Scientist: The target is a THAP4-like heme-binding beta-barrel domain-containing protein from Bacteroidota.

Target sequence: MRNFEFKTLAELLEGNWQGEGTGFFPTIQTFEYTELLKFECDSERAIMHYEQKTWIKPTLANTARNAHWESGFISFEQEENPWMMNVHSNGRVESLALKNITCDHEVFELTFLSNYIKNDERMLSSDRKWMINTMTKTLTYEMSMSTLKVRDKQLHLTANLKKGS

Starting minibinder: GYSARTIRRMLNDEPWFDYFFLDDFSERELEEVLDVLEEEAGGNMTPYQKQLRRALRRRIRRKRRAR

Predicted starting complex, target first:
């Protein structure tokens, strides 16, 4: 990935994004959640930090409570081998390689595939697809996973986020 | 809402949920989920089930102190 493409992507992502998502999987009941996603970018190092927090919508609980909390880095410093590495509040660690990045007209599309997952034996693999529309400043993502009980990797989460001011 | 068995299954089978989700549950609900976890594990818990048990116990103690 060229430095120009990183600057464009970083300027788009920098800041706070919020919206809603849905989780579904053969072993669980469908749930809905709200999300705050924050990016902080370092143009000199071609790296960004992100923090994701989600809250289950109160249809099942008296109040919305933080259900998921992770943060990590995404690096483009080595253009031929961009990566994401994160840590989750329950101790899970994921290392993902950026398999593909495209920008067609107004939409960036990034696809990350897990290299390894540690500290959570339930999860075997994951991938993430982010689609960021430069004109509408929206981010949609899909997260797929495979688990010990459902070994065929399949879609688990979808979300639609919008950039705040 | 969900039964204790359903909640325990979701927590065991849904890697996306962190233990913070449990903060919405009452002391009684947490105790029911813990009982189901221990019954289904049969005394031979996986590393994750041990972590979940610890998280449940911690939250039960916290709610008891707040009574």
């Amino acid at each position: 990935m060229r430095n120009f493409e990183f600057k464009t992507l970083a300027e788009l992502l920098e800041g706070n994004w919020q919206g809603e998502g849905t989780g579904f999987f053969p072993t669980i009941q469908t749930f809905e959640y709200t999300e705050l996603l924050k990016f902080e970018c370092d143009s000199e190092r071609a790296i960004m930090h992100y923090e994701q927090k989600t809250w289950i919508k109160p249809t099942l609980a008296n109040t919305a409570r933080n259900a998921h909390w992770e943060s990590g880095f995404i690096s483009f410093e080595q253009e031929e081998n961009p990566w994401m590495m994160n840590v989750h509040s329950n101790g899970r660690v994921e290392s993902l390689a950026l398999k593909n990045i495209t920008c067609d007209h107004e939409v960036f599309e990034l696809t990350f595939l897990s290299n390894y997952i540690k500290n959570d034996e339930r999860m075997l693999s994951s991938d993430r697809k982010w689609m960021i529309n430069t004109m509408t400043k929206t981010l949609t993502y899909e997260m797929s996973m495979s688990t010990l009980k459902v070994r065929d990797k399949q879609l688990h989460l979808t979300a639609n986020l919008k950039k705040g001011s | 809402g969900y039964s204790a068995r359903t909640i325990r299954r979701m927590l065991n089978d849904e890697p996306w949920f962190d233990y913070f989700f449990l903060d919405d549950f009452s002391e009684r609900e947490l105790e029911e989920v813990l009982d189901v976890l221990e019954e289904e594990a049969g005394g031979n818990m996986t590393p994750y089930q041990k972590q979940l048990r610890r998280a449940l116990r911690r939250r039960i103690r916290r709610k008891r102190r707040a009574r």

Colleague: Every structure here, and every gain, loss or lack of change, is computed rather than measured.

Scientist: What does the first trial, Asn12Glu/Phe20Asp/Tyr48Trp in the binder, do?

Colleague: Predicted affinity is about the same, so the starting sequence remains the working design. Glu12 keeps Asn12's backbone hydrogen bond to target Arg122, a bond that needs no particular side chain. Trp48 still rests against Arg122 but loses tyrosine's hydrogen bond to it, and Asp20 gives up contact with target Trp69.

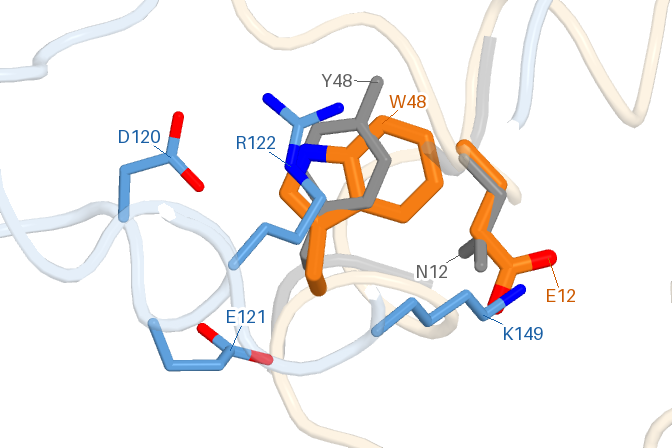
Tyr48Trp and Asn12Glu near target Glu121, Arg122 and Lys149, with old side chains gray, new ones orange and target residues blue. Here and below, any dashes link polar atoms that lie close in one sampled model; the description keeps to bonds found in a majority of the models.

Scientist: What about Phe17Trp/Asp18Thr, in the binder's loop?

Colleague: It is predicted to bind far worse, with no reliable placement on the target. Phe17 lay against target Phe31 and Ile56, while Asp18 hydrogen-bonded to target Ser89 and the backbones of Ala67 and Trp69. Tryptophan may crowd the site, or threonine may fail to reproduce those bonds.

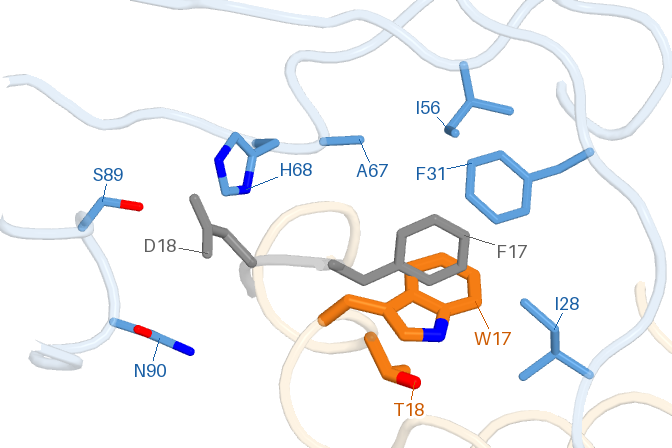
Phe17Trp/Asp18Thr overlaid on the earlier pose, near target Phe31, Ile56, Ala67 and Ser89.

Scientist: And Arg9Ser/Glu14Gln/Pro47Leu?

Colleague: Predicted affinity is lower, and the new contacts are uncertain. Arg9 only grazed target Thr27, whereas Glu14 hydrogen-bonded to target His156 and Pro47 touched target Glu121. Neutral glutamine may be a poorer partner for the histidine, though that swap isn't isolated.

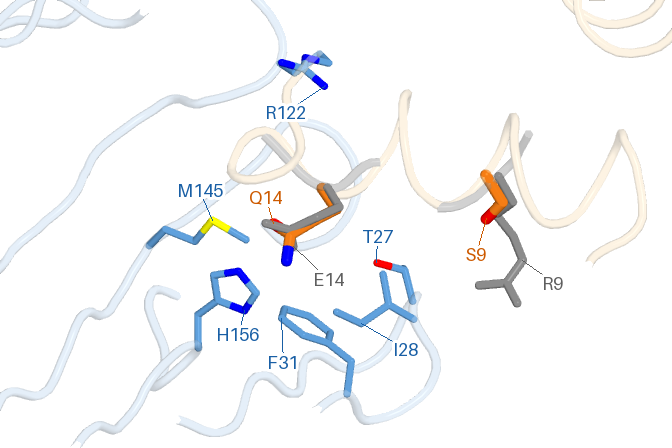
Glu14Gln and Arg9Ser near target Thr27, Ile28 and His156.

Scientist: How does Pro15Val/Asp18His/Phe21Met fare?

Colleague: It is predicted to weaken binding greatly, leaving no dependable pose. Pro15 nestled against target Arg122, Met123 and Met145, with its backbone bonded to Arg92, and Phe21 met target Ile56. Losing proline's ring could loosen the loop just as histidine disrupts Asp18's polar contacts.

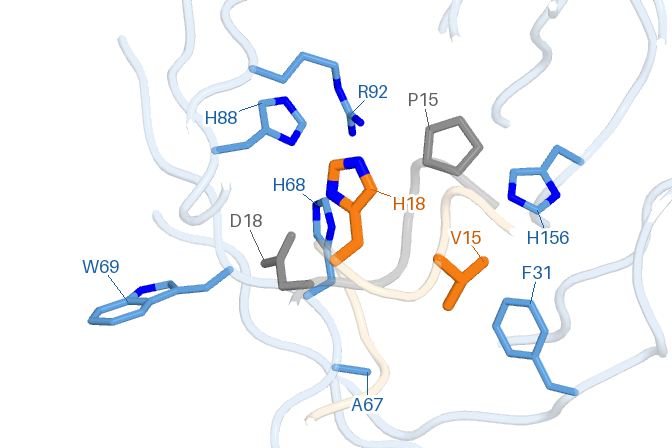
Pro15Val and Asp18His overlaid on the earlier pose, near target His68, Trp69 and Arg92.

Scientist: What happens with Pro15Tyr/Asp24Gly/Pro47His?

Colleague: Predicted affinity is far lower, and the binder's position is unclear. Tyrosine may be too large for Pro15's niche. Glycine cannot make Asp24's salt bridge to target Arg65 and may destabilize the binder's second helix.

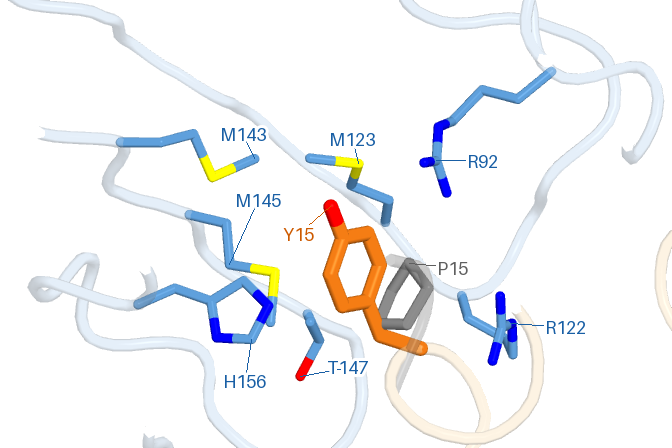
Pro15Tyr among target Arg92, Arg122, Met123 and Met145.

Scientist: And Phe21Ile/Asp23Pro, both in that helix?

Colleague: The pair is predicted to bind much worse, with no trustworthy pose. Asp23 had no steady target contact, but proline lacks the backbone hydrogen a helix uses and could distort this one. Isoleucine may also fit target Ile56 less well than Phe21 did.

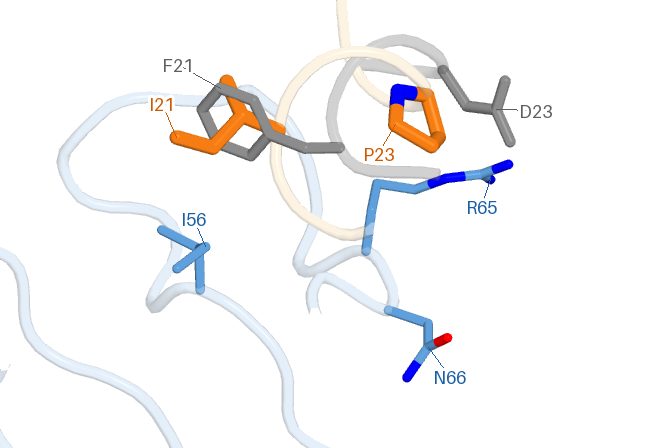
Phe21Ile/Asp23Pro overlaid on the earlier pose, near target Ile56, Arg65 and Asn66.

Scientist: What comes of Phe17Tyr/Asp24Glu/Pro47Leu?

Colleague: These swaps are predicted to weaken binding. Without a reliable pose, the reasons are tentative: tyrosine adds a polar hydroxyl near the target's nonpolar Phe31 and Ile56, while glutamate keeps Asp24's charge but changes its reach toward target Arg65. Losing Pro47 could also matter.

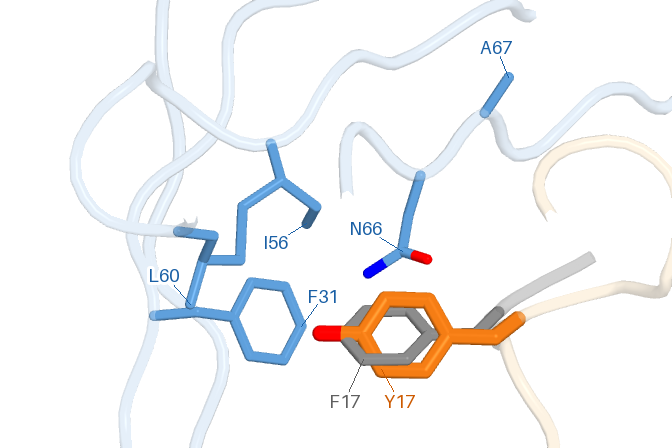
Phe17Tyr near target Phe31, Ile56 and Ala67.

Scientist: How about Tyr19Phe/Tyr48Trp?

Colleague: Predicted affinity is essentially unchanged, so the starting sequence still stands. Neither ring at binder position 19 touches the target steadily. Trp48 keeps the backbone bond to target Glu121 and lies against Arg122 and Asn90, suggesting that tyrosine's hydrogen bond is dispensable when a large ring replaces it.

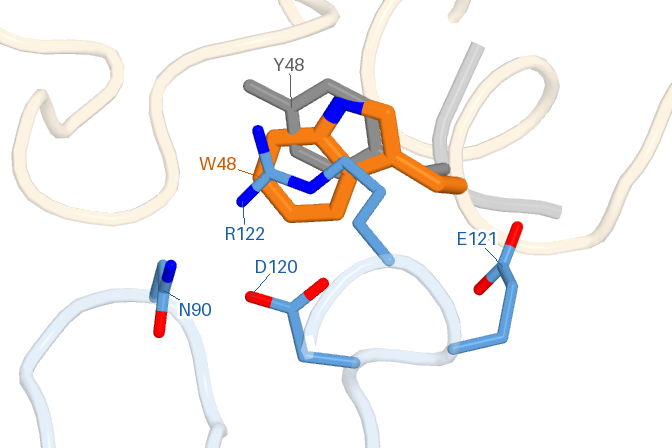
Tyr48Trp beside target Asn90, Glu121 and Arg122.

Scientist: What does Phe17Leu/Tyr19Phe/Lys50Arg do?

Colleague: It is predicted to bind better and becomes the working design. Leu17 contacts target Ala67 instead of Phe31 and Ile56, while Phe19 and Arg50 make no steady target contact. The smaller leucine may let the loop settle better, but some contacts disappear elsewhere, and no swap can be credited alone.

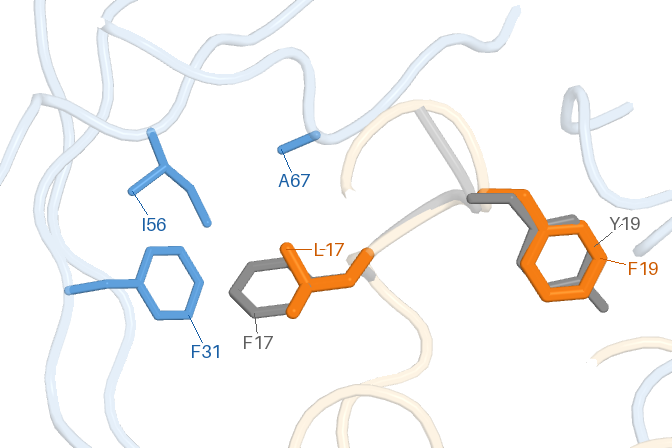
Phe17Leu and Tyr19Phe with target Phe31, Ile56 and Ala67.

Scientist: From there, what about Asp18Arg/Asp24Leu/Tyr48Phe?

Colleague: Predicted affinity is much lower, with no convincing placement. Arginine puts a long, positive side chain where Asp18 could accept hydrogen bonds from target Ser89 and the Trp69 backbone. Leucine removes a negative charge beside target Arg65, and phenylalanine lacks the hydroxyl that bonded to target Arg122.

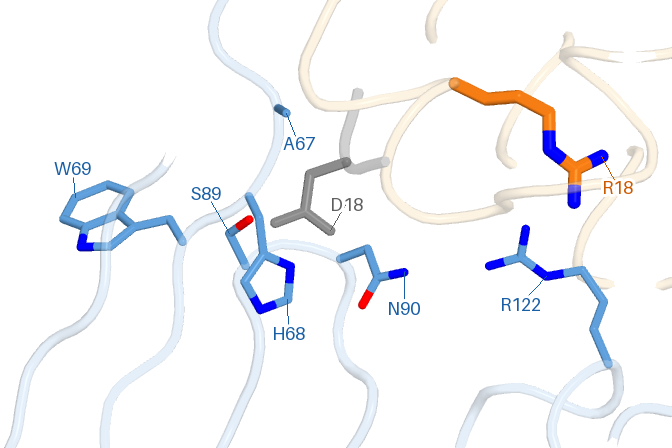
Asp18Arg overlaid on the earlier pose, near target His68, Trp69 and Ser89.

Scientist: And Asp18Met/Asp24Asn?

Colleague: This trial is predicted to bind far worse, and its pose is unresolved. Methionine is a poor hydrogen-bond partner, so Asp18's network is a likely casualty, although neutralizing Asp24 may contribute.

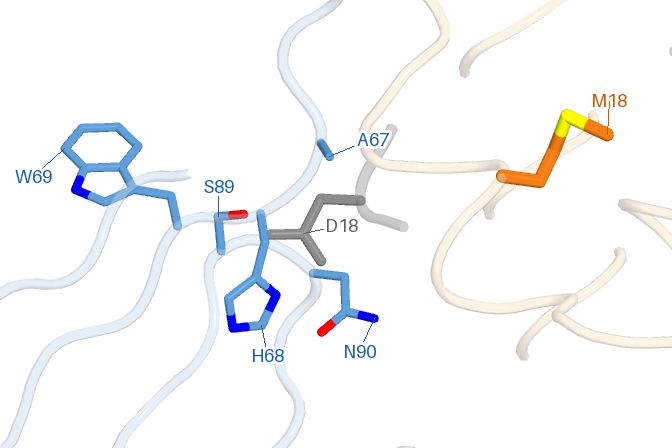
Asp18Met overlaid on the earlier pose, near target Ala67, Trp69 and Ser89.

Scientist: How does Glu14Asn/Leu17His/Asp18Ala turn out?

Colleague: It is predicted to weaken binding sharply, and no clear pose emerges. Asparagine may be too short to reach target His156, histidine brings polarity beside target Ala67, and alanine's side chain cannot hydrogen-bond.

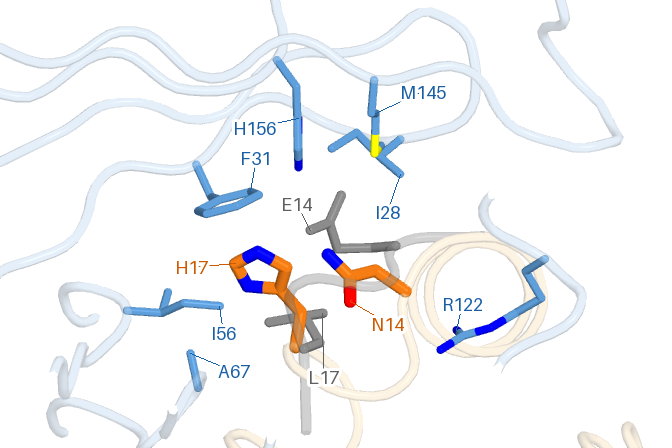
Glu14Asn and Leu17His overlaid on the earlier pose, near target Phe31, Ala67 and His156.

Scientist: What about Leu17Phe/Tyr48Leu?

Colleague: Predicted affinity is far lower, with the new contacts undetermined. Phe17 allowed a defined pose in the starting design, which casts suspicion on Leu48: it has no flat ring to lay against target Arg122. Giving up Leu17 may add to the loss.

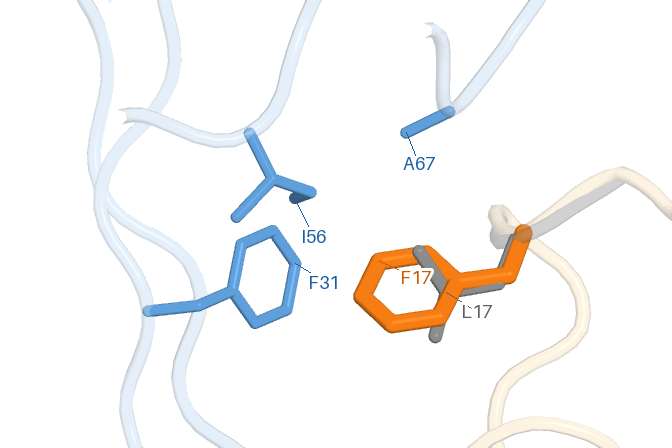
Leu17Phe near target Phe31, Ile56 and Ala67.

Scientist: And Tyr2Ala/Phe25Met?

Colleague: The pair is predicted to strengthen binding greatly, and both swaps enter the working design. Tyr2's packing and hydrogen bond with target Gln29 vanish, and Ala2 only brushes target Asn62. Met25 hardly reaches target Arg65, which Phe25 leaned on. Elsewhere, binder Pro15 regains target Arg122, and Asp18 adds a hydrogen bond to target His68. Trimming peripheral rings may let the loop seat better, but the swapped residues' own contacts don't explain the gain.

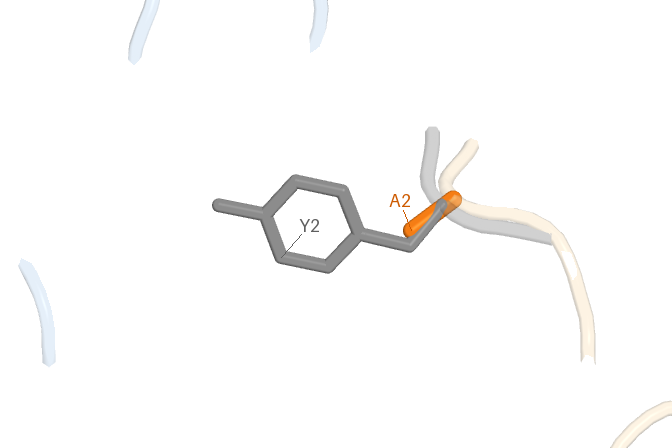
Tyr2Ala, with the old binder overlaid on the new pose and no target residue close enough to draw.

Scientist: What follows from Glu14Lys/Phe20Gln/Asp24Pro?

Colleague: It is predicted to bind much worse and cannot be placed reliably. In the working design, Phe20 lies against target Lys53, Trp55 and Asn66 through Trp69, a partly aromatic surface that glutamine probably covers poorly. Lysine reverses Glu14's charge, and proline removes the side chain that bonded to target Asn66's backbone.

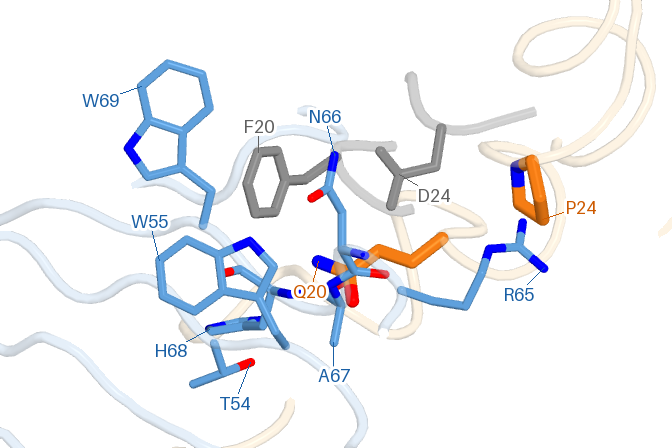
Phe20Gln and Asp24Pro overlaid on the earlier pose, near target Trp55, Asn66 and Trp69.

Scientist: And Glu14Asn/Leu17Gly/Asp24Gln?

Colleague: Predicted affinity is far lower, without a settled pose. Glycine removes Leu17's side chain, which now touches target Ile56 and Ala67. The other swaps change charge and reach, plausibly disturbing the bonds to target His156 and Asn66.

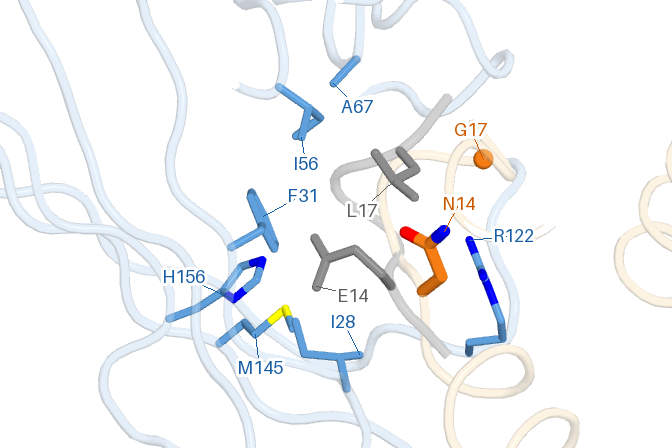
Glu14Asn and Leu17Gly near target Ile28, Ile56, Ala67 and His156.

Scientist: Which design is best overall?

Colleague: The one carrying Tyr2Ala/Phe17Leu/Tyr19Phe/Phe25Met/Lys50Arg. It is predicted to bind far better than the start, with a confidently modelled interface.

Its sequence: GASARTIRRMLNDEPWLDFFFLDDMSERELEEVLDVLEEEAGGNMTPYQRQLRRALRRRIRRKRRAR

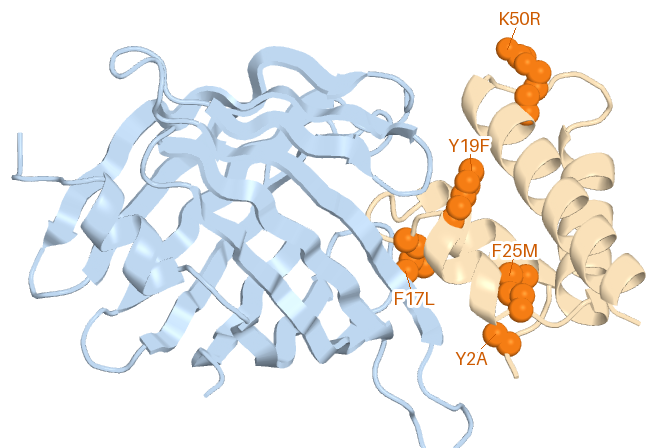
The whole final complex, with the target pale blue, the binder pale orange and side chains that differ from the start as orange spheres.

Scientist: So what does this target want from a binder?

Colleague: The predictions favor a loop that combines hydrogen bonding with nonpolar packing. The binder's acidic Glu14 reaches target His156, rigid Pro15 fits against target Arg122 and Met145, and medium-sized Leu17 covers target Ile56 and Ala67. Short, acidic Asp18 bonds to target His68, Ser89 and the adjoining strand's backbone. Trp16 lies against target Phe31, Gln52, His68 and Leu157, though no trial varies it.

Outside the loop, they favor an aromatic residue at binder position 48 against target Arg122, and Asp24 beside target Asn66. Phe20 makes broad contact in the final model, although an early variant tolerates aspartate there. Binder positions 2 and 25 do better together with smaller side chains.

They argue against proline in the second helix and against replacing Glu14, Pro15, Asp18, Asp24 or Pro47. Every trial that does so is predicted to bind worse, but each combines several swaps, so the individual costs remain inferences.